The target is the phage gp6-like head-tail connector protein from Lactobacillaceae.

Target sequence: MTVNPTELMDELHIDQSPTELTTVTNLINEATEIVNHSVSSTETQYQASSIYDLAIKTLATQLYYDRELSKGMSAGLLMMLDQLQGMVSGSDPDGT

Starting antibody Fv, numbered sequentially along each chain: VH: QVQLQESGPGLVAPSQSLSITCTVSGFSHIYRVINWVRQPPGKGLEWLGMIFRNGQTFYNSALKSRLSISKDNSKSQVFLKMNSLHTDDTARYYCARAAYFGIGYWGQGTTVTVSS VL: DIVLTQSPASLSASVGETVTITCRASGNIFREVAWYQQKQGKSPQLLVYYASNLADGVPSRFSGSGSGTQYSLKINSLQPDDFGSYYCQHGGSDFTFGGGTKLEIK

Predicted structure:
């Protein structure tokens, strides 16, 4: 599934100018890279989950309002990343 | 179906410690985020904390100094400990599994009364 | 720290009516909002996540909306089974709940 930039902008009530569309599109791409590296560099089955798109939207939103993530990722975002990590091979119990 | 069941002491004296056990059905469910939430009689919900698959914990900042959450994956159990109890800690205590960024699967809860 | 203010604190309505419950945050919560229903004597149940997504099995007469600091839960065509308490929750660092709204039969 792919996060739609104009749909996210509508959800956030961001005016759709060419400049804002470019910014949001770039942030979605950056958030996608961060989520993928946080979960797996080799597996992609977790990307079919609705949690995946939601994690990307959430991270892109945080980057839009706080580019430096000065307060870190939200607990909700971290919780979604943990669930995605549980969907990949080698996601063993604590102690592996 | 996901099932969580809380087991606690029922009655505890002030200044003592509370220990509650959450037993989670299904091996895979213990490897998801488990939350603790309480509800005083006739009042609203208060989030206490969570424990992640890797054992990392997050706590309600107002209660953090008194709370400890841990787990034993081999027993499919999550533990809540709260120190220095006060009568205001009287509540129904729930353990619950995350769904998305929400709390989607709740136990029945167990009532703890803090009274001398 | 984000404070959630739910309104109204209580609400009376008849079967078949449409009601709206609101949740106002003290700062932008970026749609990290969940809604819960709690029937008398029962555990809470997740209704809505990410402000507007229905949880599995939730009837379509429930809907969530909002952005920024203002969020709402709407219940169309109230059924007898809808009476109880409703809570919003912010998905930030403290996972804060709103104070709740008690929905009673008129």
């Amino acid at each position: 599934m792919t996060v739609n930039p104009t749909e996210l902008m509508d959800e956030l009530h961001i005016d759709q100018s060419p400049t804002e569309l470019t910014t949001v599109t770039n942030l979605i791409n950056e958030a996608t890279e961060i989520v993928n590296h946080s979960v797996s560099s080799t597996e992609t089955q977790y990307q079919a989950s609705s949690i995946y798109d939601l994690a990307i939207k959430t991270l892109a939103t945080q980057l839009y309002y706080d580019r430096e993530l000065s307060k870190g990722m939200s607990a909700g975002l971290l919780m979604m990343l943990d669930q995605l990590q549980g969907m990949v091979s080698g996601s063993d119990p604590d102690g592996t | 179906q996901v099932q969580l069941q809380e087991s606690g002491p029922g009655l505890v004296a002030p200044s003592q410690s509370l220990s509650i056990t959450c037993t989670v059905s299904g091996f895979s469910h213990i490897y998801r985020v488990i939350n603790w939430v309480r509800q005083p009689p006739g009042k609203g919900l208060e989030w206490l904390g969570m424990i992640f698959r890797n054992g990392q914990t997050f706590y309600n900042s107002a209660l953090k100094s008194r709370l400890s959450i841990s787990k034993d994956n081999s027993k499919s159990q999550v533990f809540l400990k709260m120190n220095s109890l006060h009568t205001d800690d009287t509540a129904r205590y729930y353990c619950a599994r995350a769904a998305y960024f929400g709390i989607g699967y709740w136990g029945q809860g167990t009532t703890v009364t803090v009274s001398s | 720290d984000i404070v959630l203010t739910q309104s109204p604190a209580s609400l009376s309505a008849s079967v078949g009516e449409t009601v709206t419950i609101t949740c106002r945050a003290s700062g932008n919560i970026f749609r990290e909002v969940a809604w819960y229903q709690q029937k008398q004597g029962k555990s809470p149940q997740l209704l809505v996540y990410y402000a507007s997504n229905l949880a599995d099995g939730v009837p379509s007469r429930f809907s969530g909306s909002g952005s920024g600091t203002q969020y709402s839960l709407k219940i169309n065509s109230l059924q007898p089974d809808d009476f109880g308490s409703y809570y919003c929750q912010h998905g930030g660092s403290d996972f804060t709940f709103g104070g709740g709204t008690k929905l009673e039969i008129k």

All structures and outcomes here are computed predictions, with no experimental confirmation.

What happens to binding with heavy tyrosine 100 to lysine, heavy phenylalanine 101 to leucine and light glycine 91 to tyrosine? Tyr100 and Phe101 pack around target Leu54, and Gly91's backbone hydrogen-bonds to target Gly76. Predicted binding stays about level, so the parent sequence stands. Lys100 trades packing for a hydrogen bond to target Ser50, while Leu101 and Tyr91 largely preserve the old contacts, suggesting tolerant positions.

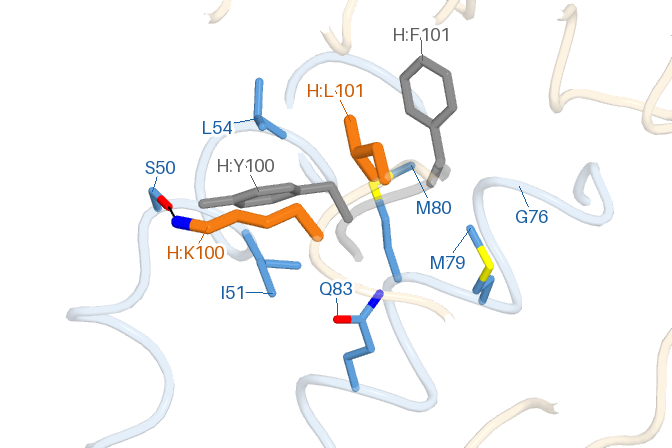
Heavy tyrosine 100 to lysine and phenylalanine 101 to leucine near target Leu54, with old side chains gray, new ones orange and target residues blue. The close-ups each come from a single predicted structure, whose polar contacts are dashed; a bond that most other predictions lack is treated as absent in the text.

Which way does affinity shift with heavy valine 33 to lysine, heavy arginine 53 to tryptophan and light phenylalanine 95 to isoleucine? Val33 and Phe95 touch target Met79, and Arg53 salt-bridges target Asp82. Predicted affinity drops sharply, and no reliable complex emerges. Losing the salt bridge or putting charge beside methionine could be responsible.

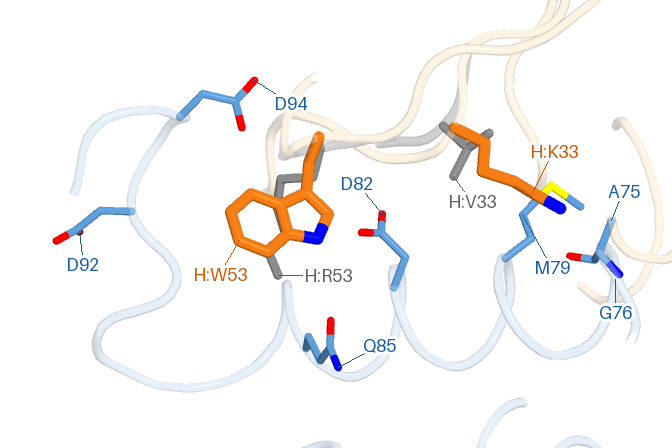
Heavy arginine 53 to tryptophan and valine 33 to lysine, overlaid on the parent's pose near target Met79 and Asp82.

Do heavy asparagine 54 to arginine, heavy tyrosine 100 to leucine and light phenylalanine 95 to tyrosine make a stronger binder? Asn54 has no lasting contact, Tyr100 packs against target Ile51 and Leu54, and Phe95 covers target Ala75, Gly76 and Met79. No, it is predicted to be weaker. Leu100 loses Leu54, Tyr95 loses Gly76 and Arg54 adds no contact, so thinner packing may explain it.

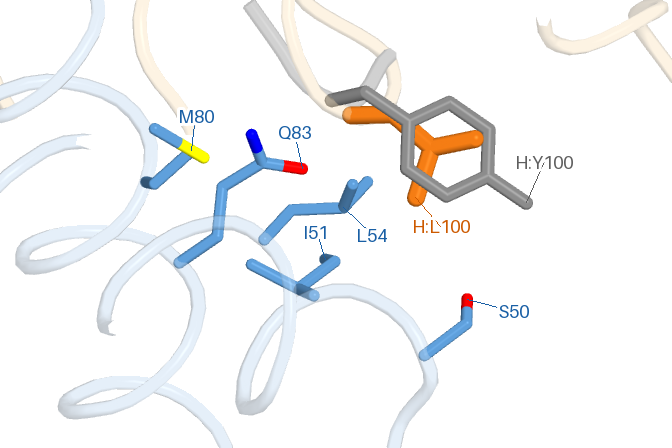
Heavy tyrosine 100 to leucine near target Ile51 and Leu54.

Do heavy glycine 102 to serine, light glutamate 32 to threonine and light tyrosine 49 to aspartate beat the parent sequence? Gly102 grazes target Met79, Glu32 hydrogen-bonds to target Gln62 and Ser74, and Tyr49 rests on target Leu54. No, predicted binding is much weaker, with an uncertain placement. Threonine may fall short of those polar partners, and aspartate is a poor match for leucine.

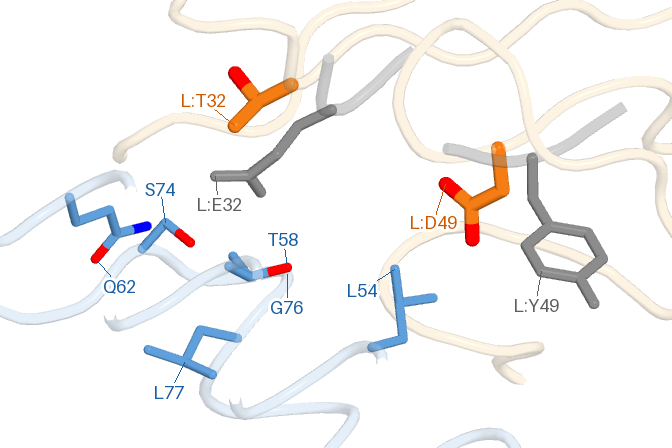
Light glutamate 32 to threonine and tyrosine 49 to aspartate near target Leu54, Gln62 and Ser74.

Would you expect an improvement from heavy alanine 98 to leucine, light tyrosine 50 to serine and light phenylalanine 95 to methionine? Ala98 and Phe95 touch target Met79, while Tyr50 lies against target Leu54 and Lys57. The prediction is a large step backward, without a dependable structure. Removing aromatic rings may cost packing, or leucine may crowd Met79.

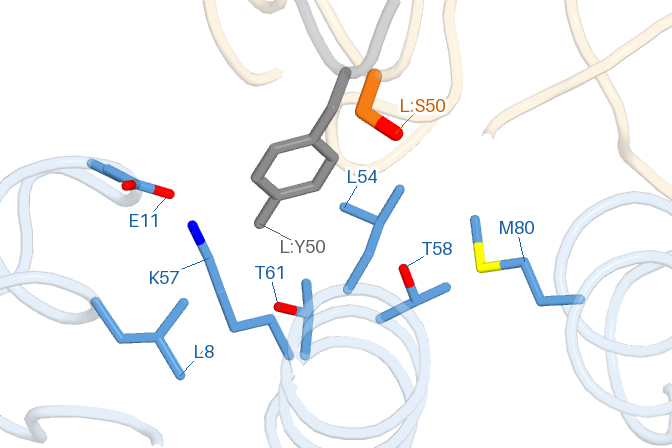
Light tyrosine 50 to serine near target Leu54 and Lys57.

What happens with light glutamate 32 to arginine alone? Besides bonding to target Gln62 and Ser74, Glu32 packs against target Thr58. Predicted binding falls steeply. Arg32 keeps the packing but loses the hydrogen bonds, suggesting that this site wants an acceptor. Its positive charge may also sit badly near target Lys57.

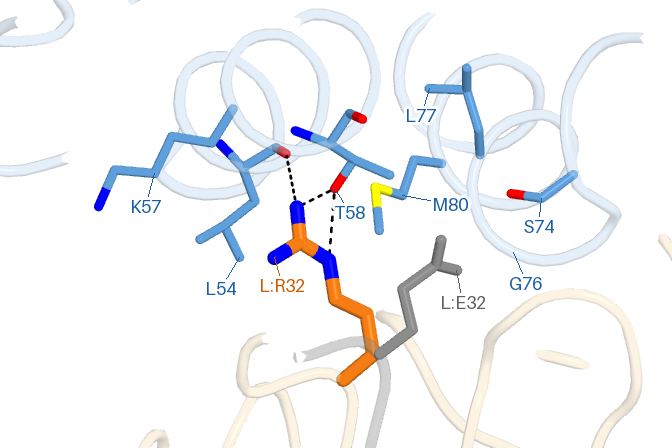
Light glutamate 32 to arginine near target Lys57, Thr58 and Ser74.

In which direction does heavy phenylalanine 52 to aspartate move affinity? Phe52 lies across target Leu78, Met79 and Asp82. Predicted affinity moves far downward, and the docking becomes unreliable. Aspartate probably gives up hydrophobic packing while repelling Asp82.

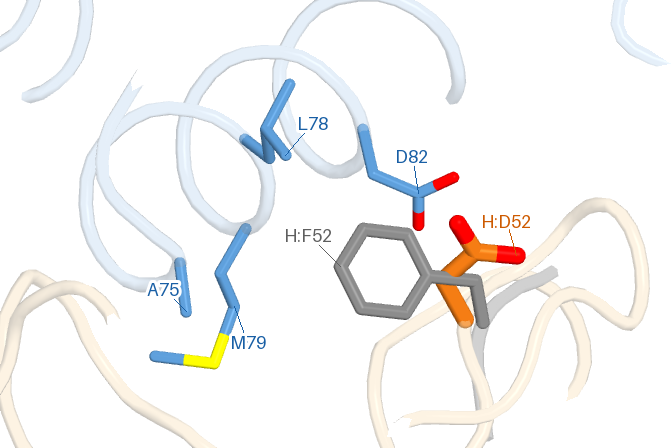
Heavy phenylalanine 52 to aspartate, overlaid on the parent's pose near target Leu78, Met79 and Asp82.

Is binding stronger with heavy phenylalanine 52 to tyrosine, asparagine 54 to tyrosine and tyrosine 100 to glutamine? Phe52 covers the patch around target Met79, Asn54 is free, and Tyr100 touches target Ile51 and Leu54. No, it is predicted to be far weaker. Tyr52 retains only target Leu78 and Gln100 only a backbone bond to target Gln83. Tyr54 reaches target Pro93, apparently too little compensation.

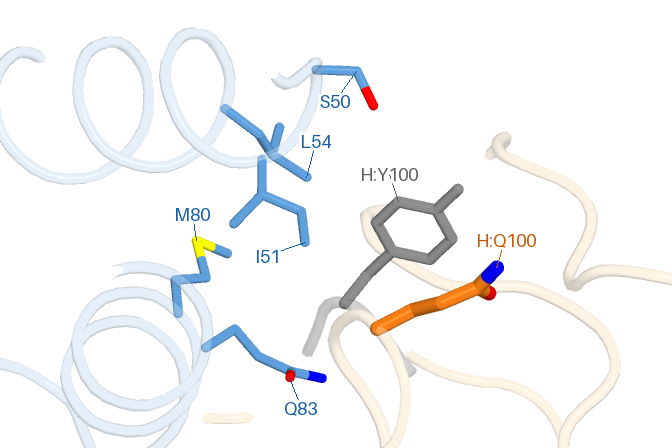
Heavy tyrosine 100 to glutamine near target Ile51, Leu54 and Gln83.

Does light phenylalanine 30 to glutamate outdo the parent sequence? Phe30 packs against target Thr61 and Tyr65. Yes, predicted binding is stronger, and this design becomes the parent sequence. Glu30 touches the same residues, so the contacts leave the gain unexplained, though a polar side chain may suit these hydroxyl-bearing neighbors.

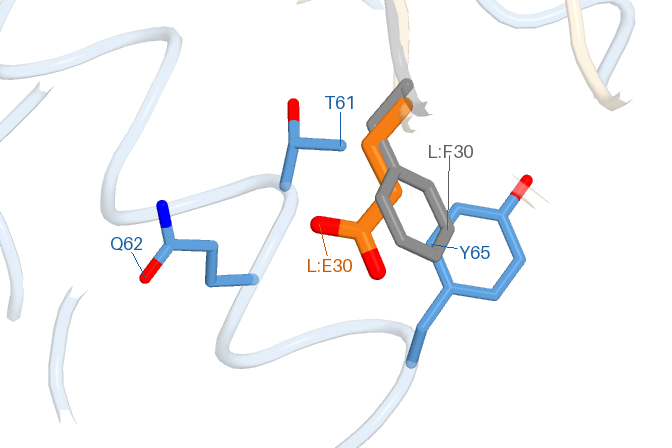
Light phenylalanine 30 to glutamate near target Thr61, Gln62 and Tyr65.

Do heavy arginine 32 to valine, heavy tyrosine 105 to arginine and light glutamate 32 to tyrosine bring an improvement? Arg32 salt-bridges target Asp94, Tyr105 has no regular partner, and Glu32 bonds to target Gln62 and Ser74. No, the prediction is a step backward. The salt bridge disappears and light Tyr32 bonds to target Thr58 instead. Either change could matter.

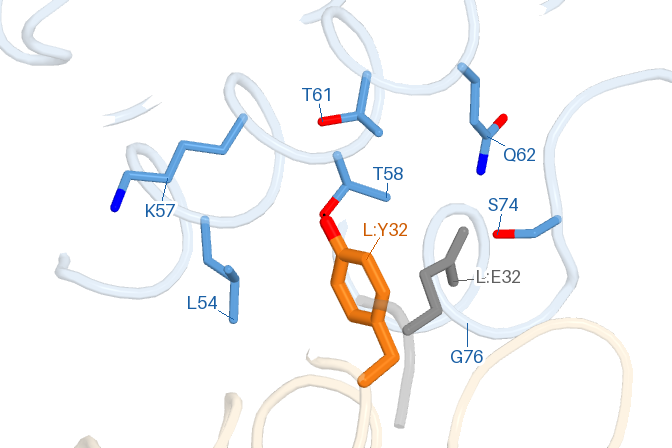
Light glutamate 32 to tyrosine near target Thr58, Gln62 and Ser74.

How does binding respond to heavy arginine 32 to glutamate, light glutamate 32 to lysine and light tyrosine 50 to phenylalanine? Arg32 pairs with target Asp94, Glu32 bonds to target Gln62 and Ser74, and Tyr50 now hydrogen-bonds to target Glu11. It likely goes far down, and no convincing arrangement is found. The charge reversals and missing hydroxyl could disrupt all these polar links.

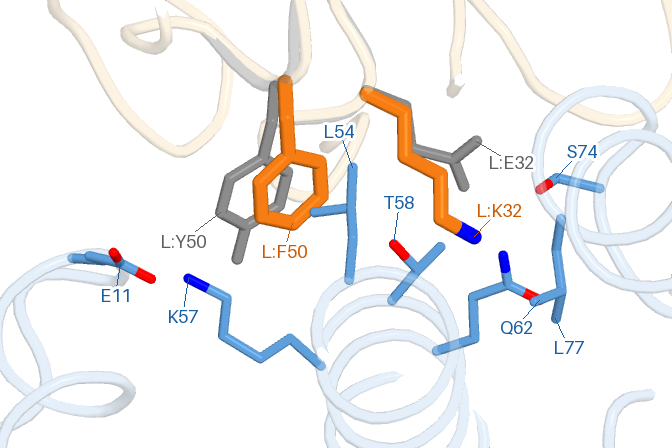
Light tyrosine 50 to phenylalanine and glutamate 32 to lysine, overlaid on the parent's pose near target Glu11 and Ser74.

Where does affinity go with heavy arginine 32 to histidine, heavy tyrosine 100 to arginine and light phenylalanine 95 to tyrosine? These residues respectively meet target Asp94, target Ser50, Ile51 and Leu54, and the target's Met79 patch. Downward, by prediction. His32 loses the salt bridge, Arg100 leaves Leu54 and Tyr95 leaves Met79, all plausible costs.

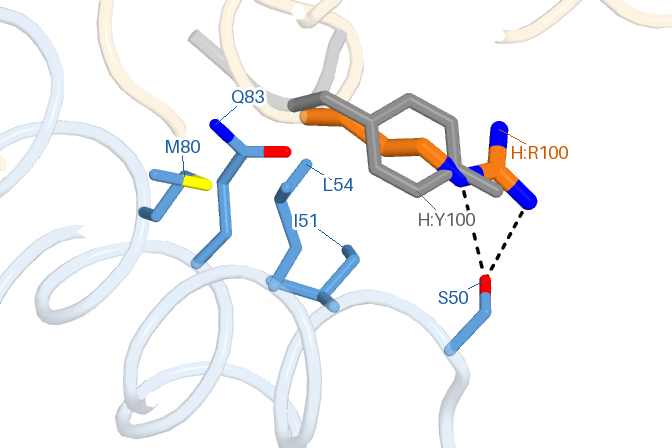
Heavy tyrosine 100 to arginine near target Ser50, Ile51 and Leu54.

Is the design with heavy valine 33 to threonine, heavy tyrosine 100 to leucine and light glycine 91 to leucine a stronger binder? Val33 touches target Met79 and Asp82, Tyr100 spans target Ser50, Ile51 and Leu54, and Gly91's backbone bonds to target Ala75 and Gly76. Yes, it is predicted to be stronger and becomes the parent sequence. Thr33 keeps Met79, Leu100 keeps Ile51 and Leu91 keeps Gly76. Unchanged heavy Asn54 gains hydrogen bonds to Asp82, which may explain the gain. Leu100 also appeared in a weaker design, so it cannot be credited alone.

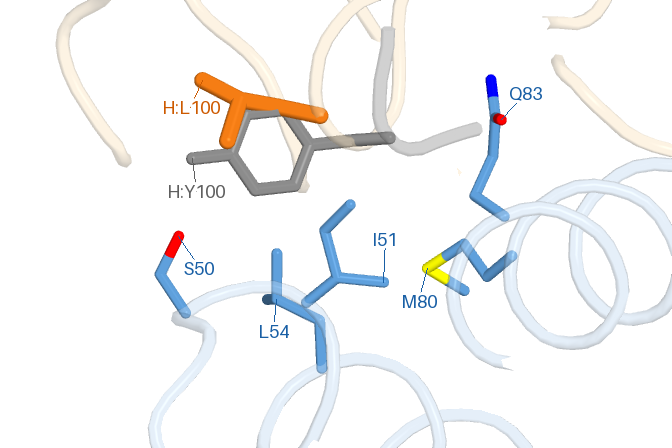
Heavy tyrosine 100 to leucine near target Ser50, Ile51 and Leu54.

Can heavy phenylalanine 52 to tyrosine, heavy phenylalanine 58 to aspartate and light glutamate 32 to aspartate surpass the parent sequence? Both rings pack on target Leu78, and Glu32 bonds to target Gln62 and Ser74. No, predicted binding is far weaker, with no trustworthy pose. The hydrophobic patch probably disfavors polar groups, and Asp32 may be too short despite keeping the charge.

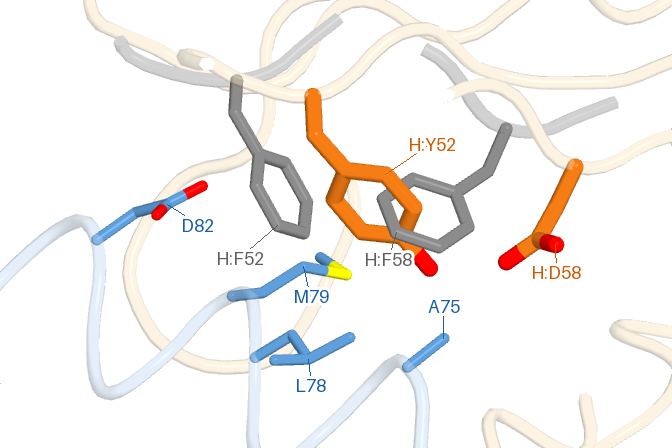
Heavy phenylalanine 52 to tyrosine and phenylalanine 58 to aspartate near target Ala75, Leu78 and Met79.

Would heavy tyrosine 31 to asparagine, heavy threonine 33 to methionine and light phenylalanine 95 to tryptophan be an improvement? Tyr31 touches target Pro93, while Thr33 and Phe95 meet target Met79. No, a large setback is predicted. Asn31 loses Pro93. Met33 and Trp95 still reach Met79, but their bulk may displace heavy Arg53 and Asn54, which lose hydrogen bonds to target Asp82.

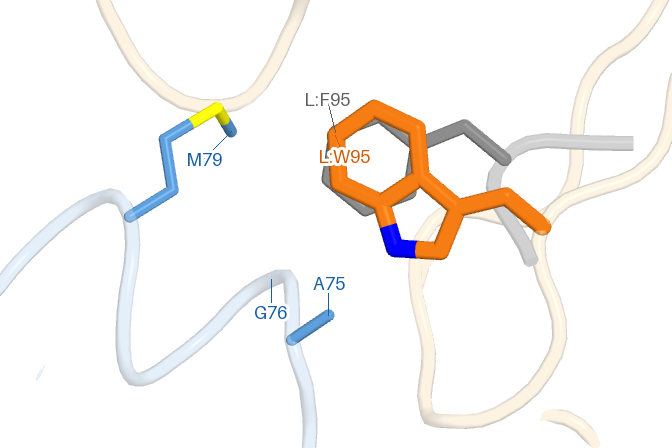
Light phenylalanine 95 to tryptophan near target Ala75, Gly76 and Met79.

What happens to binding with heavy tyrosine 31 to asparagine, alanine 99 to glutamate and phenylalanine 101 to leucine? Tyr31 rests on target Pro93, Ala99 has no stable contact, and Phe101 touches target Thr58, Gly76 and Met80. It likely goes up, making this the parent sequence. Leu101 keeps Gly76 and Met80, and heavy Leu100 gains target Ser50. However, Asn31 and Glu99 make no lasting contact and light Glu32 loses its bond to target Gln62, so the contacts explain little.

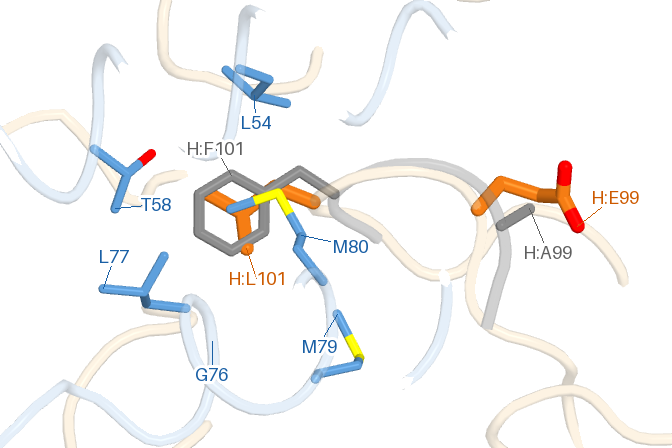
Heavy phenylalanine 101 to leucine and alanine 99 to glutamate near target Thr58, Gly76 and Met80.

Which way do heavy arginine 53 to tyrosine, light glutamate 32 to serine and light glycine 92 to tyrosine push affinity? Arg53 salt-bridges target Asp82, Glu32 bonds to target Ser74, and Gly92's backbone bonds to target Ala75 and Gly76. Predicted affinity drops. Tyr53 finds target Ser91 and Pro93, and Tyr92 packs on Ser74, but these apparently cannot replace the lost salt bridge and bonds to Ser74 and Gly76.

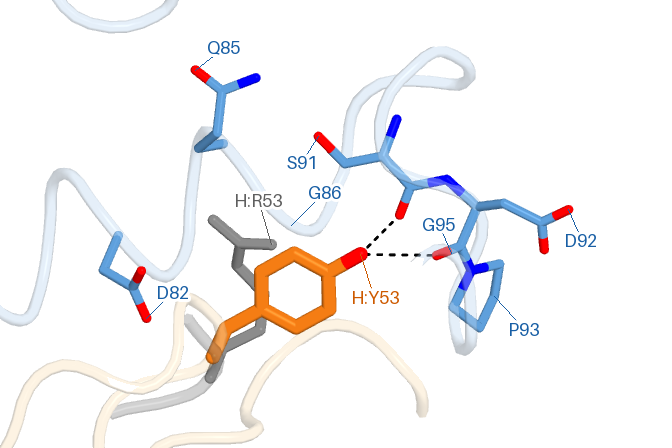
Heavy arginine 53 to tyrosine near target Asp82, Ser91 and Pro93.

The best design carries heavy Asn31, Thr33, Glu99, Leu100 and Leu101, with light Glu30 and Leu91. It is predicted to bind far better than the start, through a confidently modelled interface.

Final sequence: VH: QVQLQESGPGLVAPSQSLSITCTVSGFSHINRTINWVRQPPGKGLEWLGMIFRNGQTFYNSALKSRLSISKDNSKSQVFLKMNSLHTDDTARYYCARAELLGIGYWGQGTTVTVSS VL: DIVLTQSPASLSASVGETVTITCRASGNIEREVAWYQQKQGKSPQLLVYYASNLADGVPSRFSGSGSGTQYSLKINSLQPDDFGSYYCQHLGSDFTFGGGTKLEIK

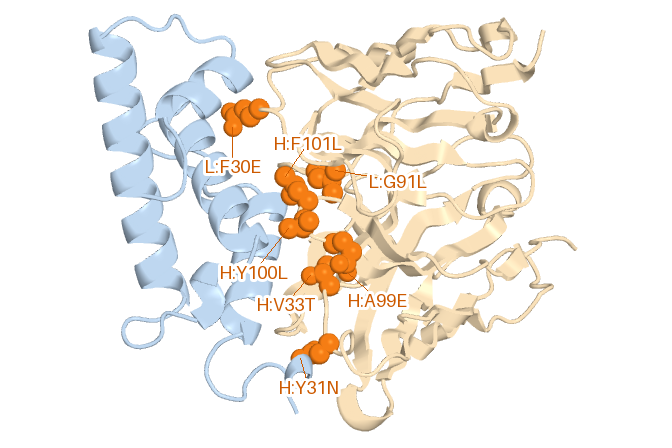
The final complex, with the target pale blue, the binder pale orange and side chains that differ from the start as orange spheres.

The predictions favor hydrophobic cover for target Ala75, Leu78 and Met79, supplied by heavy Phe52 and Phe58 and light Phe95, with small residues at heavy 33 and 98. Around target Leu54 and Met80, they favor keeping light Tyr49 and Tyr50 and accept leucines at heavy 100 and 101. The preferred polar anchors are heavy Arg53 and Asn54 at target Asp82, light Glu32 at target Ser74, and light Gly92's backbone at target Ala75 and Gly76. Glutamate beats phenylalanine at light 30.

They argue against charge or extra bulk around target Met79 and against replacing light Glu32, light Phe95 or heavy Phe52, Arg32 or Arg53. The evidence is clearest for light 30, light 32 and heavy 52, since the other positions were only changed in groups.